Reshaping a minibinder for pyridoxamine 5'-phosphate oxidase

Let's begin with a phenylalanine. It sits just after a proline, on a helix of pyridoxamine 5'-phosphate oxidase from a Deltaproteobacteria bacterium, and its aromatic ring is our landmark on this target. Our binder is a 63-residue miniprotein with two helices.

Here is the target: MTKDEILSFVNANPVCFLATADGDTPHVRAMGMYRADDRGILIQLSTVKGMYREITANPKVELCFSGGGKVVRVSGAAEFIEDRALKEEVVKARPFLKGLVDAQGLDVIKVFRVANPVASVWTVDTNLQPAQFVKL

And here is the starting binder: GRILSFAEKLKILKDAWAEIDAAKEEVYKEYYETGALTEAEYKAKLSNLESIKIEAVYVLFGD

In silico complex, binder last:
């Protein structure tokens, strides 16, 4: 798959699993990716979650997306974007955040992009082949 | 900021899901009634709305 095909795939299958590290201990959880666009693959999270502390201490992350018989993994580094306009955009697109922001302030919302993203694609047809990596 | 109670989180979720379901109904009309969308556009819009429903659960009640 090309870079553009991979980006289209993750936007069509935005539910993913986000891997983080807590020292030597790996952690993973389900996430809804905000979107992938010219700013990168964008993940919204809340500062009250343990993963925020983990990512702050070690920004290395990996995302796993699946759909249509394909699995796409994207690894890179979380790079926080401290942009009020971006946070407001996300809250507008995700109305459930309004209650959280009303209670705890806008600073509870963090958005990161995946910096230096490298992707691999798995399908049944390529199962026995060495992984091929695409810089995104 | 204050900690949200379980009841407050549940109300936020139910209100968000109702709003998203209404948006899905508009996407349904856009495809089936007006023909404004391709099949690919329709599926993408529905997938995005569903992901927001799921993310609301993870943000409000997840780890």

None of these binders has been made or tested, so every structure and outcome is computed. Each step applies a swap or two to the best design so far, which I call the baseline. Swaps are always in the binder.

1. The Arg2Glu and Glu55Ser swaps together are predicted to leave affinity about the same. The starting binder cannot be placed reliably on the target. In the variant, Ser55 on the second helix rests against the target's Phe96, while Glu2 in the opening loop grazes the target's Val48. These contacts bring no clear advantage, so we keep the starting design.

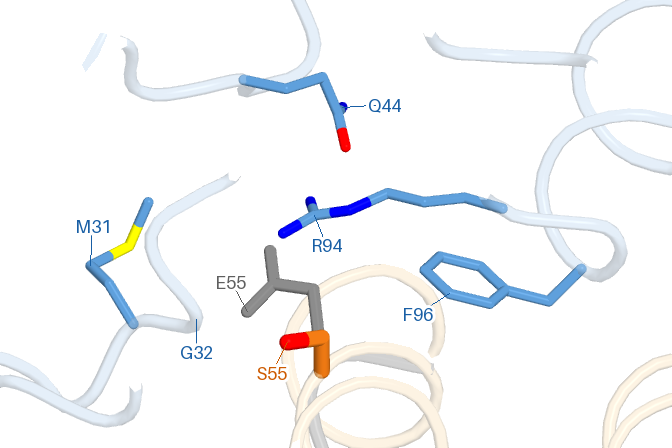
Glu55Ser is shown with the old side chain gray, the new one orange, and target residues including Gly32, Arg94 and Phe96 blue. Throughout, dashed lines are the polar contacts of just the one model drawn; the description keeps to bonds found in a majority of the models.

2. We assess Asp63Glu, and the binder is predicted to perform like the baseline. The last residue keeps its negative charge and grows by one carbon. Neither version settles into a dependable position on the target, and we leave the swap behind.

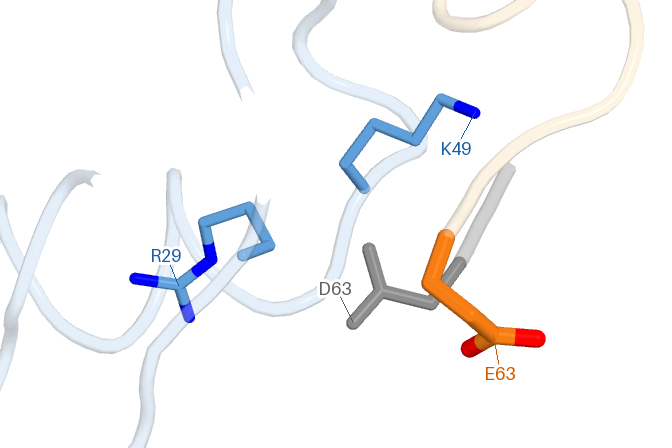
Asp63Glu appears with the target's Arg29 and Lys49.

3. Following Ile12Met, the binder is expected to bind about as tightly as the baseline. A branched hydrophobic side chain on the first helix becomes a more flexible one, but the docking remains uncertain. Isoleucine stays.

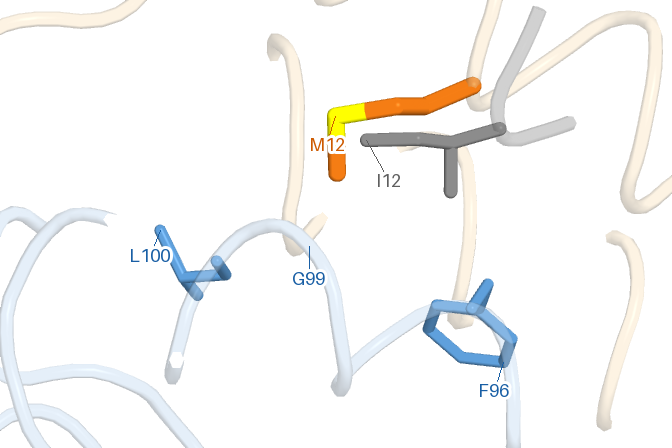
Ile12Met is drawn with the target's Phe96, Gly99 and Leu100.

4. The Glu55Lys swap is predicted to compromise affinity. It reverses a charge on the second helix, so perhaps a positive side chain is unwelcome here. With neither complex well defined, that is only an inference. We keep glutamate.

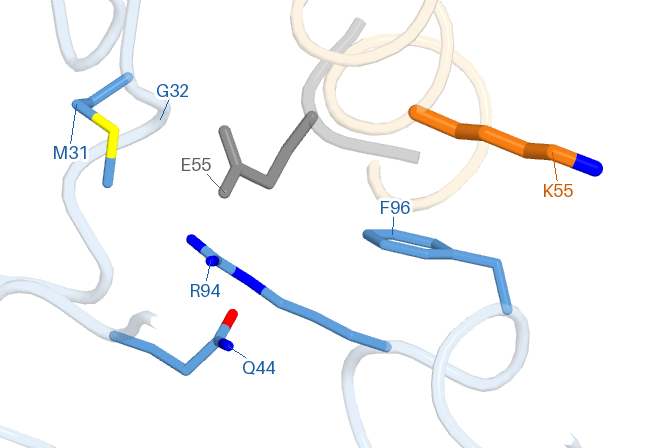
Here is Glu55Lys with the target's Gly32, Arg94 and Phe96.

5. We assess Ala56Leu, and the binder is predicted to underperform the baseline. Leucine adds bulk to the second helix, possibly where there is little room, although we have no trustworthy contacts to check this against. Alanine stays.

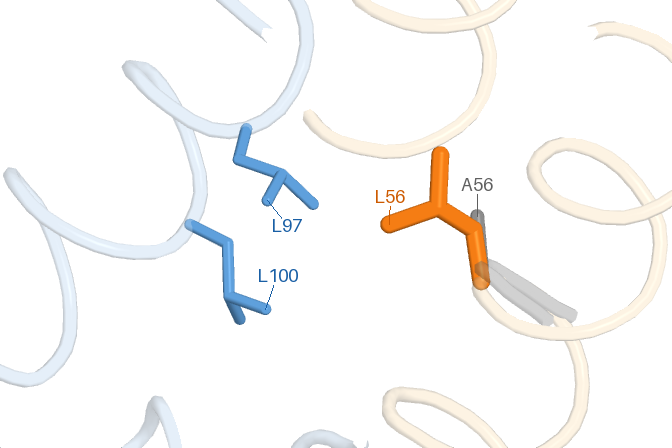
Ala56Leu appears with the target's Leu97 and Leu100, the old binder laid onto the new pose.

6. Following Glu19Lys and Ile52Val, the binder is expected to hold the target about as tightly as before. This variant can be placed: Val52 on the second helix meets the target's Phe96, and Lys19 on the first finds no consistent partner. Reaching the ring is apparently not enough, and neither swap is kept.

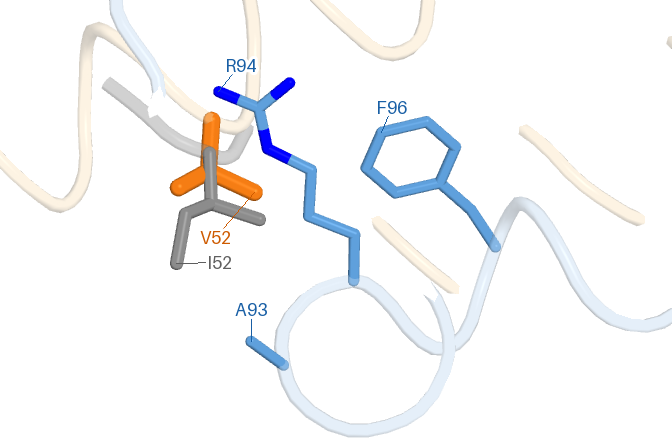
Ile52Val is shown with the target's Ala93, Arg94 and Phe96.

7. The Ala16Met and Ala56Val swaps together lower the predicted affinity. Each helix gains bulk, and the binding geometry is unresolved before and after. Crowding is plausible, but we cannot pin it on either swap. Both are dropped.

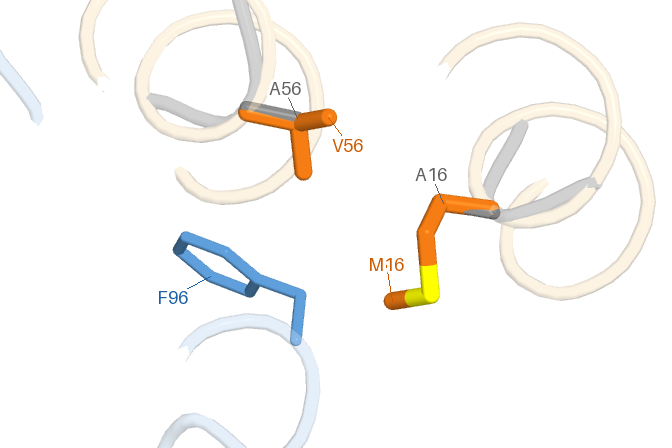
Ala16Met and Ala56Val appear with the target's Phe96, the old binder laid onto the new pose.

8. We assess Val59Gln, and the binder is predicted to outperform the baseline by a wide margin. With valine, the placement is uncertain. With glutamine near the end of the second helix, we get a defined complex in which Gln59 hydrogen-bonds to Gln44, on a target strand, and lies against the target's Phe96. Glutamine seems suited to this mixed surface, because its carbon stem can touch the ring while its amide offers hydrogen bonding that valine's side chain cannot. This becomes the baseline.

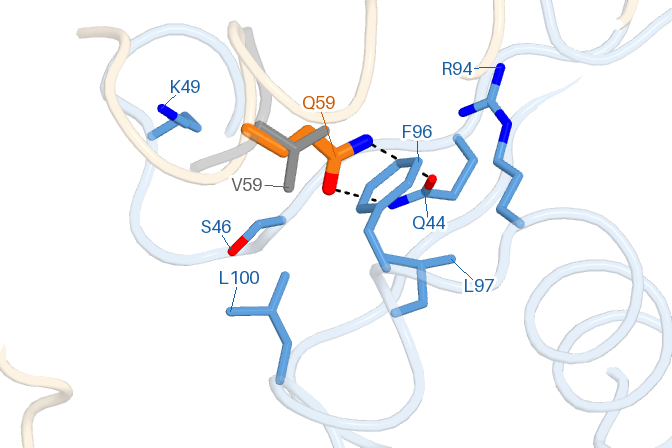
Val59Gln is drawn with target residues including Gln44, Lys49 and Phe96.

9. Following Ala16Arg, the binder is expected to bind far less tightly. Ala16 nestles against the target's Pro95 and Phe96, and with arginine the complex loses its defined arrangement. A long, charged side chain probably cannot fit such a close, nonpolar contact. We keep alanine.

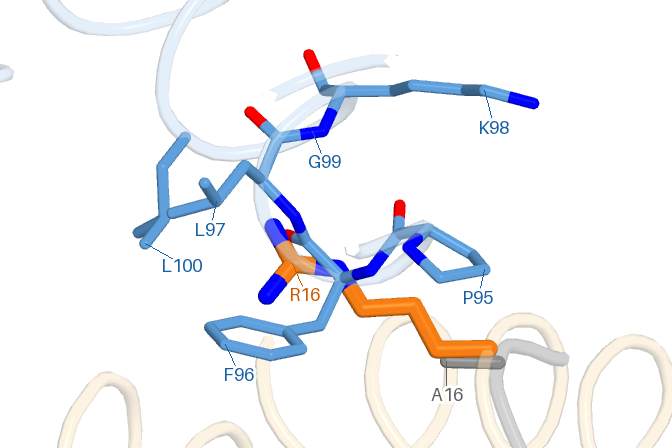
Ala16Arg appears with the target's Pro95, Phe96 and Gly99, the variant laid onto the earlier design's pose.

10. The Glu55Leu swap is predicted to weaken affinity. Both side chains touch the target's Gly32 and Phe96, but leucine gives up glutamate's hydrogen bond to the Gly32 backbone. Elsewhere, the binder's Leu4 and Tyr58 lose the target's Ala103 and Met31, while its Ile12 and Gln59 gain the target's Leu100 and Leu97, respectively. The new packing apparently fails to repay the losses, so glutamate stays.

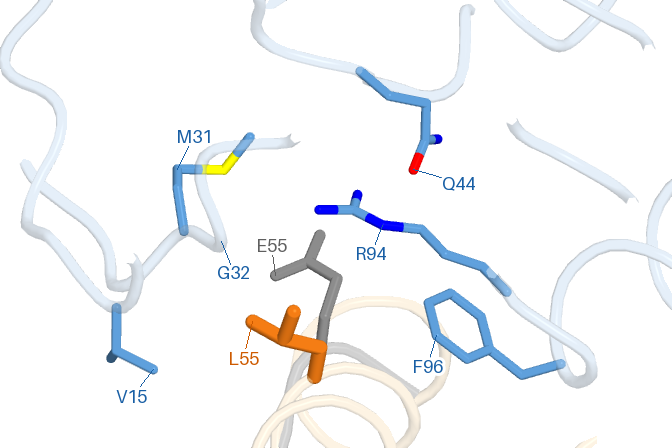
Here is Glu55Leu with the target's Met31, Gly32, Arg94 and Phe96.

11. We assess Ala56Ile, and the binder is predicted to fall far short of the baseline. Either residue contacts the target's Phe96, but the surroundings change. The binder's Ile54 picks up the target's Val15, Ala30 and Met31, while its Leu4, Ile12 and Ala16 part from the target's Ala103, Gly99 and Pro95. I read this as a wedge, with the extra bulk tipping the first helix away from the target. We discard it.

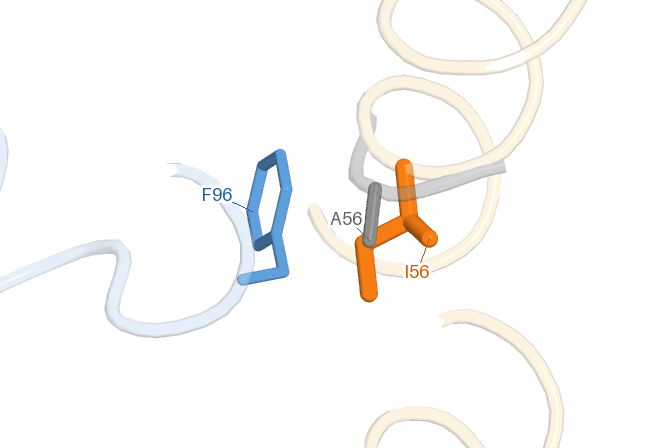
Ala56Ile is shown with the target's Phe96.

12. Following Leu4Ile and Gln59Arg, the binder is expected to bind much more weakly. In the baseline, Leu4 in the opening loop touches the target's Ala103, and Gln59 engages the target's Gln44 and Phe96. The variant has no reliable placement. Losing the glutamine is my suspect, given step 8, but this pair cannot separate the two effects. Neither swap survives.

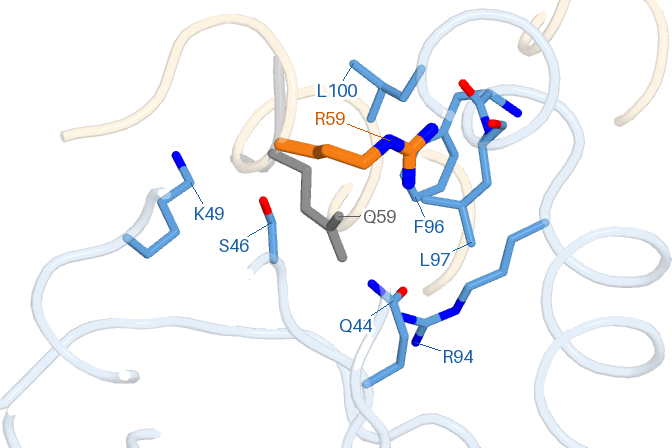
Gln59Arg appears with the target's Gln44, Lys49 and Phe96, the variant laid onto the earlier design's pose.

13. The Ala56Gly swap is predicted to boost affinity. Alanine's methyl group sits against the target's Phe96, whereas glycine only brushes the ring. Glycine usually costs a helix some stability, so why the gain? The ring may simply need the room, which would also fit the losses with larger residues here. Gly56 joins Gln59 in the baseline.

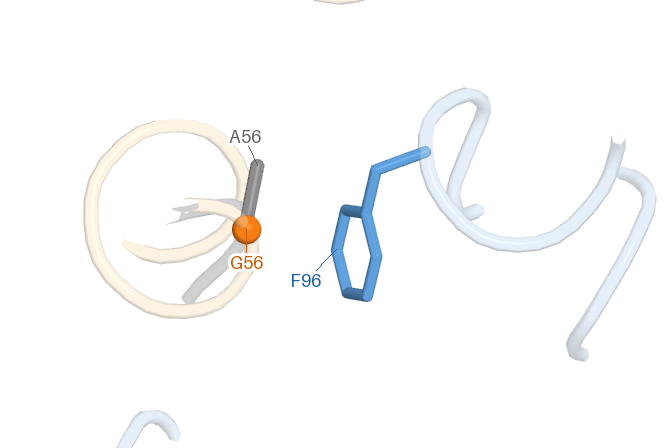
Ala56Gly is drawn with the target's Phe96.

14. We assess Glu55Met, and the binder is predicted to match the baseline, more or less. On the target, methionine keeps Gly32 and Phe96 and reaches Pro14 and Val15, but loses Met31 and the hydrogen bond to Gly32. Other contacts shift too: the binder's Gln59 gains the target's Leu97 and Leu100, for instance, while its Ser47 loses a hydrogen bond to the target's Ala12 backbone. Wider nonpolar contact seems to balance the losses, and glutamate stays.

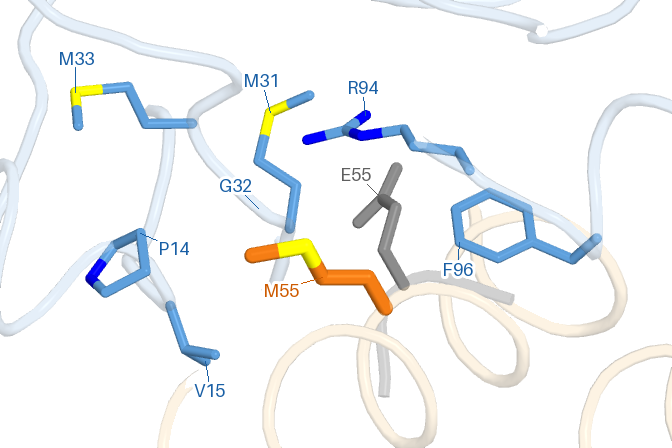
Here is Glu55Met with the target's Pro14, Val15, Gly32 and Phe96.

15. Following Gly1Ser, the binder is expected to bind more tightly. Glycine at the tip of the opening loop only skims the target's Ala103 and Gln104, whereas serine settles against Gln104. A small polar side chain and a less floppy backbone may help seat this end on the target's helix. We carry Ser1 forward.

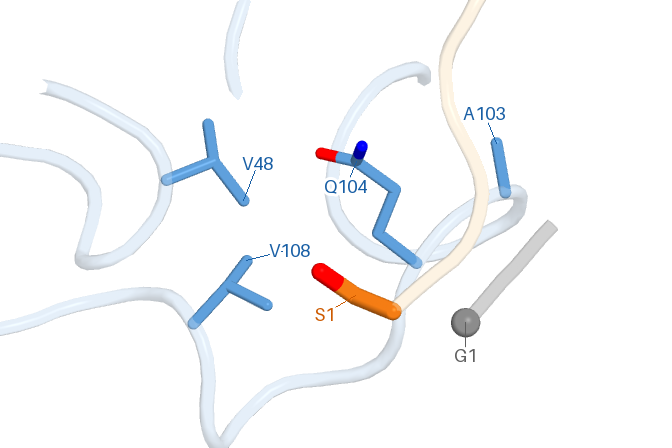
Gly1Ser is shown with the target's Val48, Ala103, Gln104 and Val108.

16. The Arg2Asn and Glu19Leu swaps together are predicted to compromise affinity. Asn2 keeps the main-chain hydrogen bond to the target's Gln104 and also bonds to the backbone of its Ala103. Leu19 lies against the target's Pro95, just as glutamate does. The contacts do not explain the loss, and we drop both swaps.

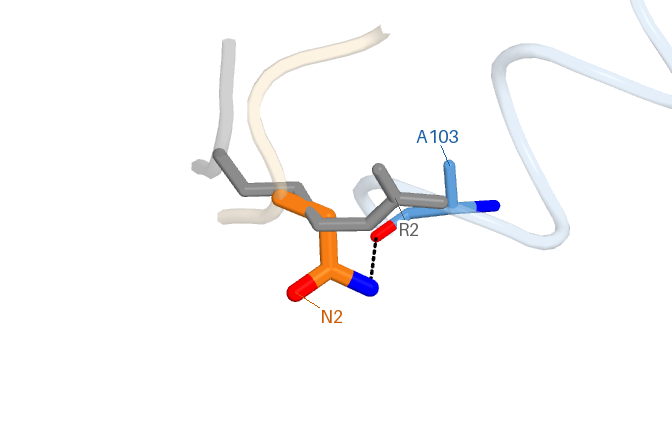
Arg2Asn appears with the target's Ala103.

17. We assess Glu55Met again, now with Ser1 present, and the binder is predicted to perform like the baseline. Here glutamate forms a salt bridge with the target's Arg94. Methionine gives that up, keeps the target's Gly32 and Phe96, and adds its Pro14, while the binder's Ser51 and Ile52 lose touch with Pro14 and Arg94, respectively. It looks like another even trade, so the baseline stands.

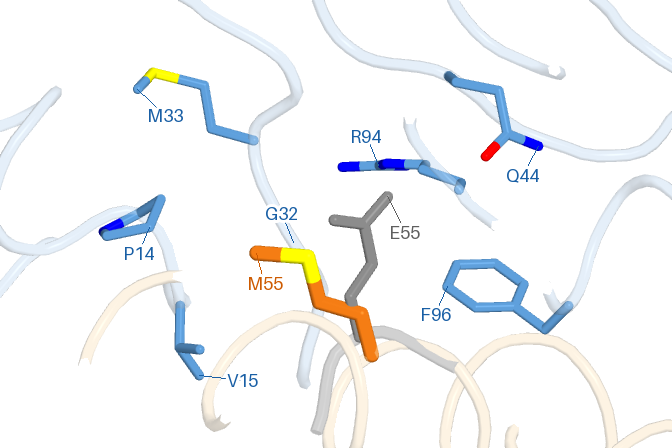
Glu55Met is drawn with the target's Pro14, Gly32, Arg94 and Phe96.

18. Following Ser51Asn and Asp63Pro, the binder is expected to grip the target more tightly. On the second helix, position 51 shifts its contact from the target's Pro14 to Val15. At the tail, aspartate's salt bridge with the target's Arg29 gives way to proline's glancing contact with Arg29, Lys49 and Met51. The binder's Ile52 and Glu55 also lose their packing against the target's Arg94 and Gly32, so contacts alone hardly explain the gain. Proline may stiffen the tail, or asparagine may fit better, but neither is tried alone. Both enter the baseline.

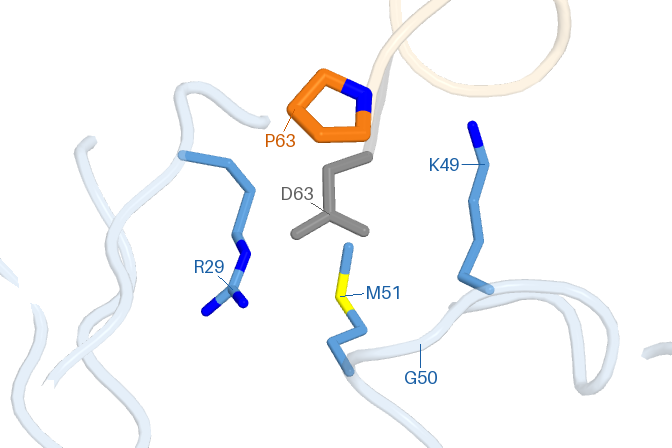
Here is Asp63Pro with the target's Arg29, Lys49, Gly50 and Met51.

19. The Gln59Trp swap reduces the predicted affinity. Tryptophan spreads across the target's Gln44, Leu45, Ser46, Phe96, Leu97, Leu100 and Ile109, and keeps the main-chain hydrogen bond to its Lys49. Yet glutamine's hydrogen bonds to the side chain and backbone of Gln44 disappear. The binder's Glu55 also loses its bond to the target's Gly32, and its Ser1 leaves the target's Gln104. Broader contact apparently cannot replace well-matched polar partners, so glutamine stays.

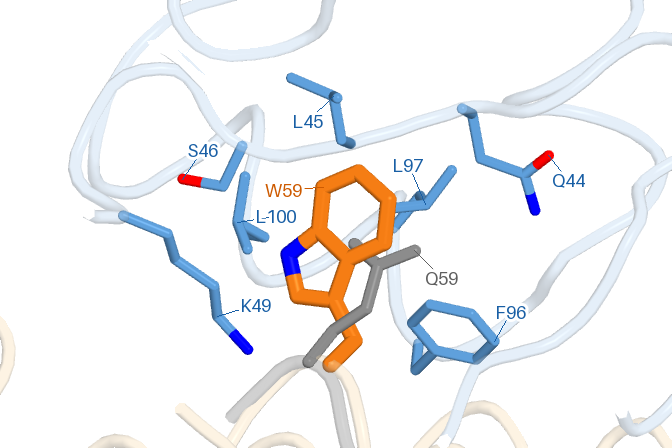
Gln59Trp is shown with target residues including Gln44, Ser46, Phe96 and Leu100.

The best design overall is therefore the one from step 18. It carries Gly1Ser, Ser51Asn, Ala56Gly, Val59Gln and Asp63Pro, has a confidently modelled interface, and is predicted to bind far better than the starting binder.

Here is its sequence: SRILSFAEKLKILKDAWAEIDAAKEEVYKEYYETGALTEAEYKAKLSNLENIKIEGVYQLFGP

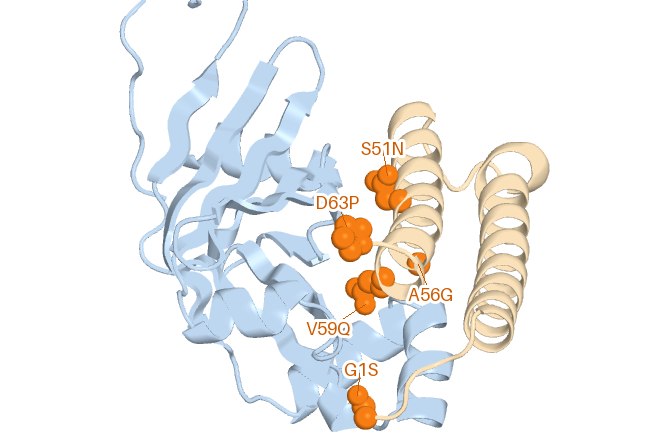
The whole final complex shows the target in pale blue and the binder in pale orange, with side chains that differ from the start as orange spheres.

So what does this target want? The predictions favor a binder that fits closely around the target's Phe96 and hydrogen-bonds to the strands beside it. Above all, they favor glutamine at binder position 59, touching the ring and bonding to the target's Gln44. Next to the ring they favor small residues, glycine at 56 and alanine at 16, with the binder's Ile12 and Ile52 supplying further nonpolar contact.

At binder position 55, glutamate links the target's Gly32 backbone and Arg94, although flexible methionine is predicted to do about as well, probably through packing. Farther out, the binder's Glu19 and Ile20 cover the target's Pro95, its Leu60 meets the target's Leu100, and its Tyr58 lies on the target's Ala30 and Met31. The binder's main chain at 58, 59 and 62 bonds to the target's Lys49. At the edges, the predictions favor serine at position 1, against the target's Gln104, and asparagine at 51 together with proline at 63.

They disfavor bulk at 56, arginine at 16, lysine or leucine at 55, and giving up the glutamine at 59, even for a residue that touches more of the target. In short, the predictions favor leaving the phenylalanine room and satisfying the polar groups beside it.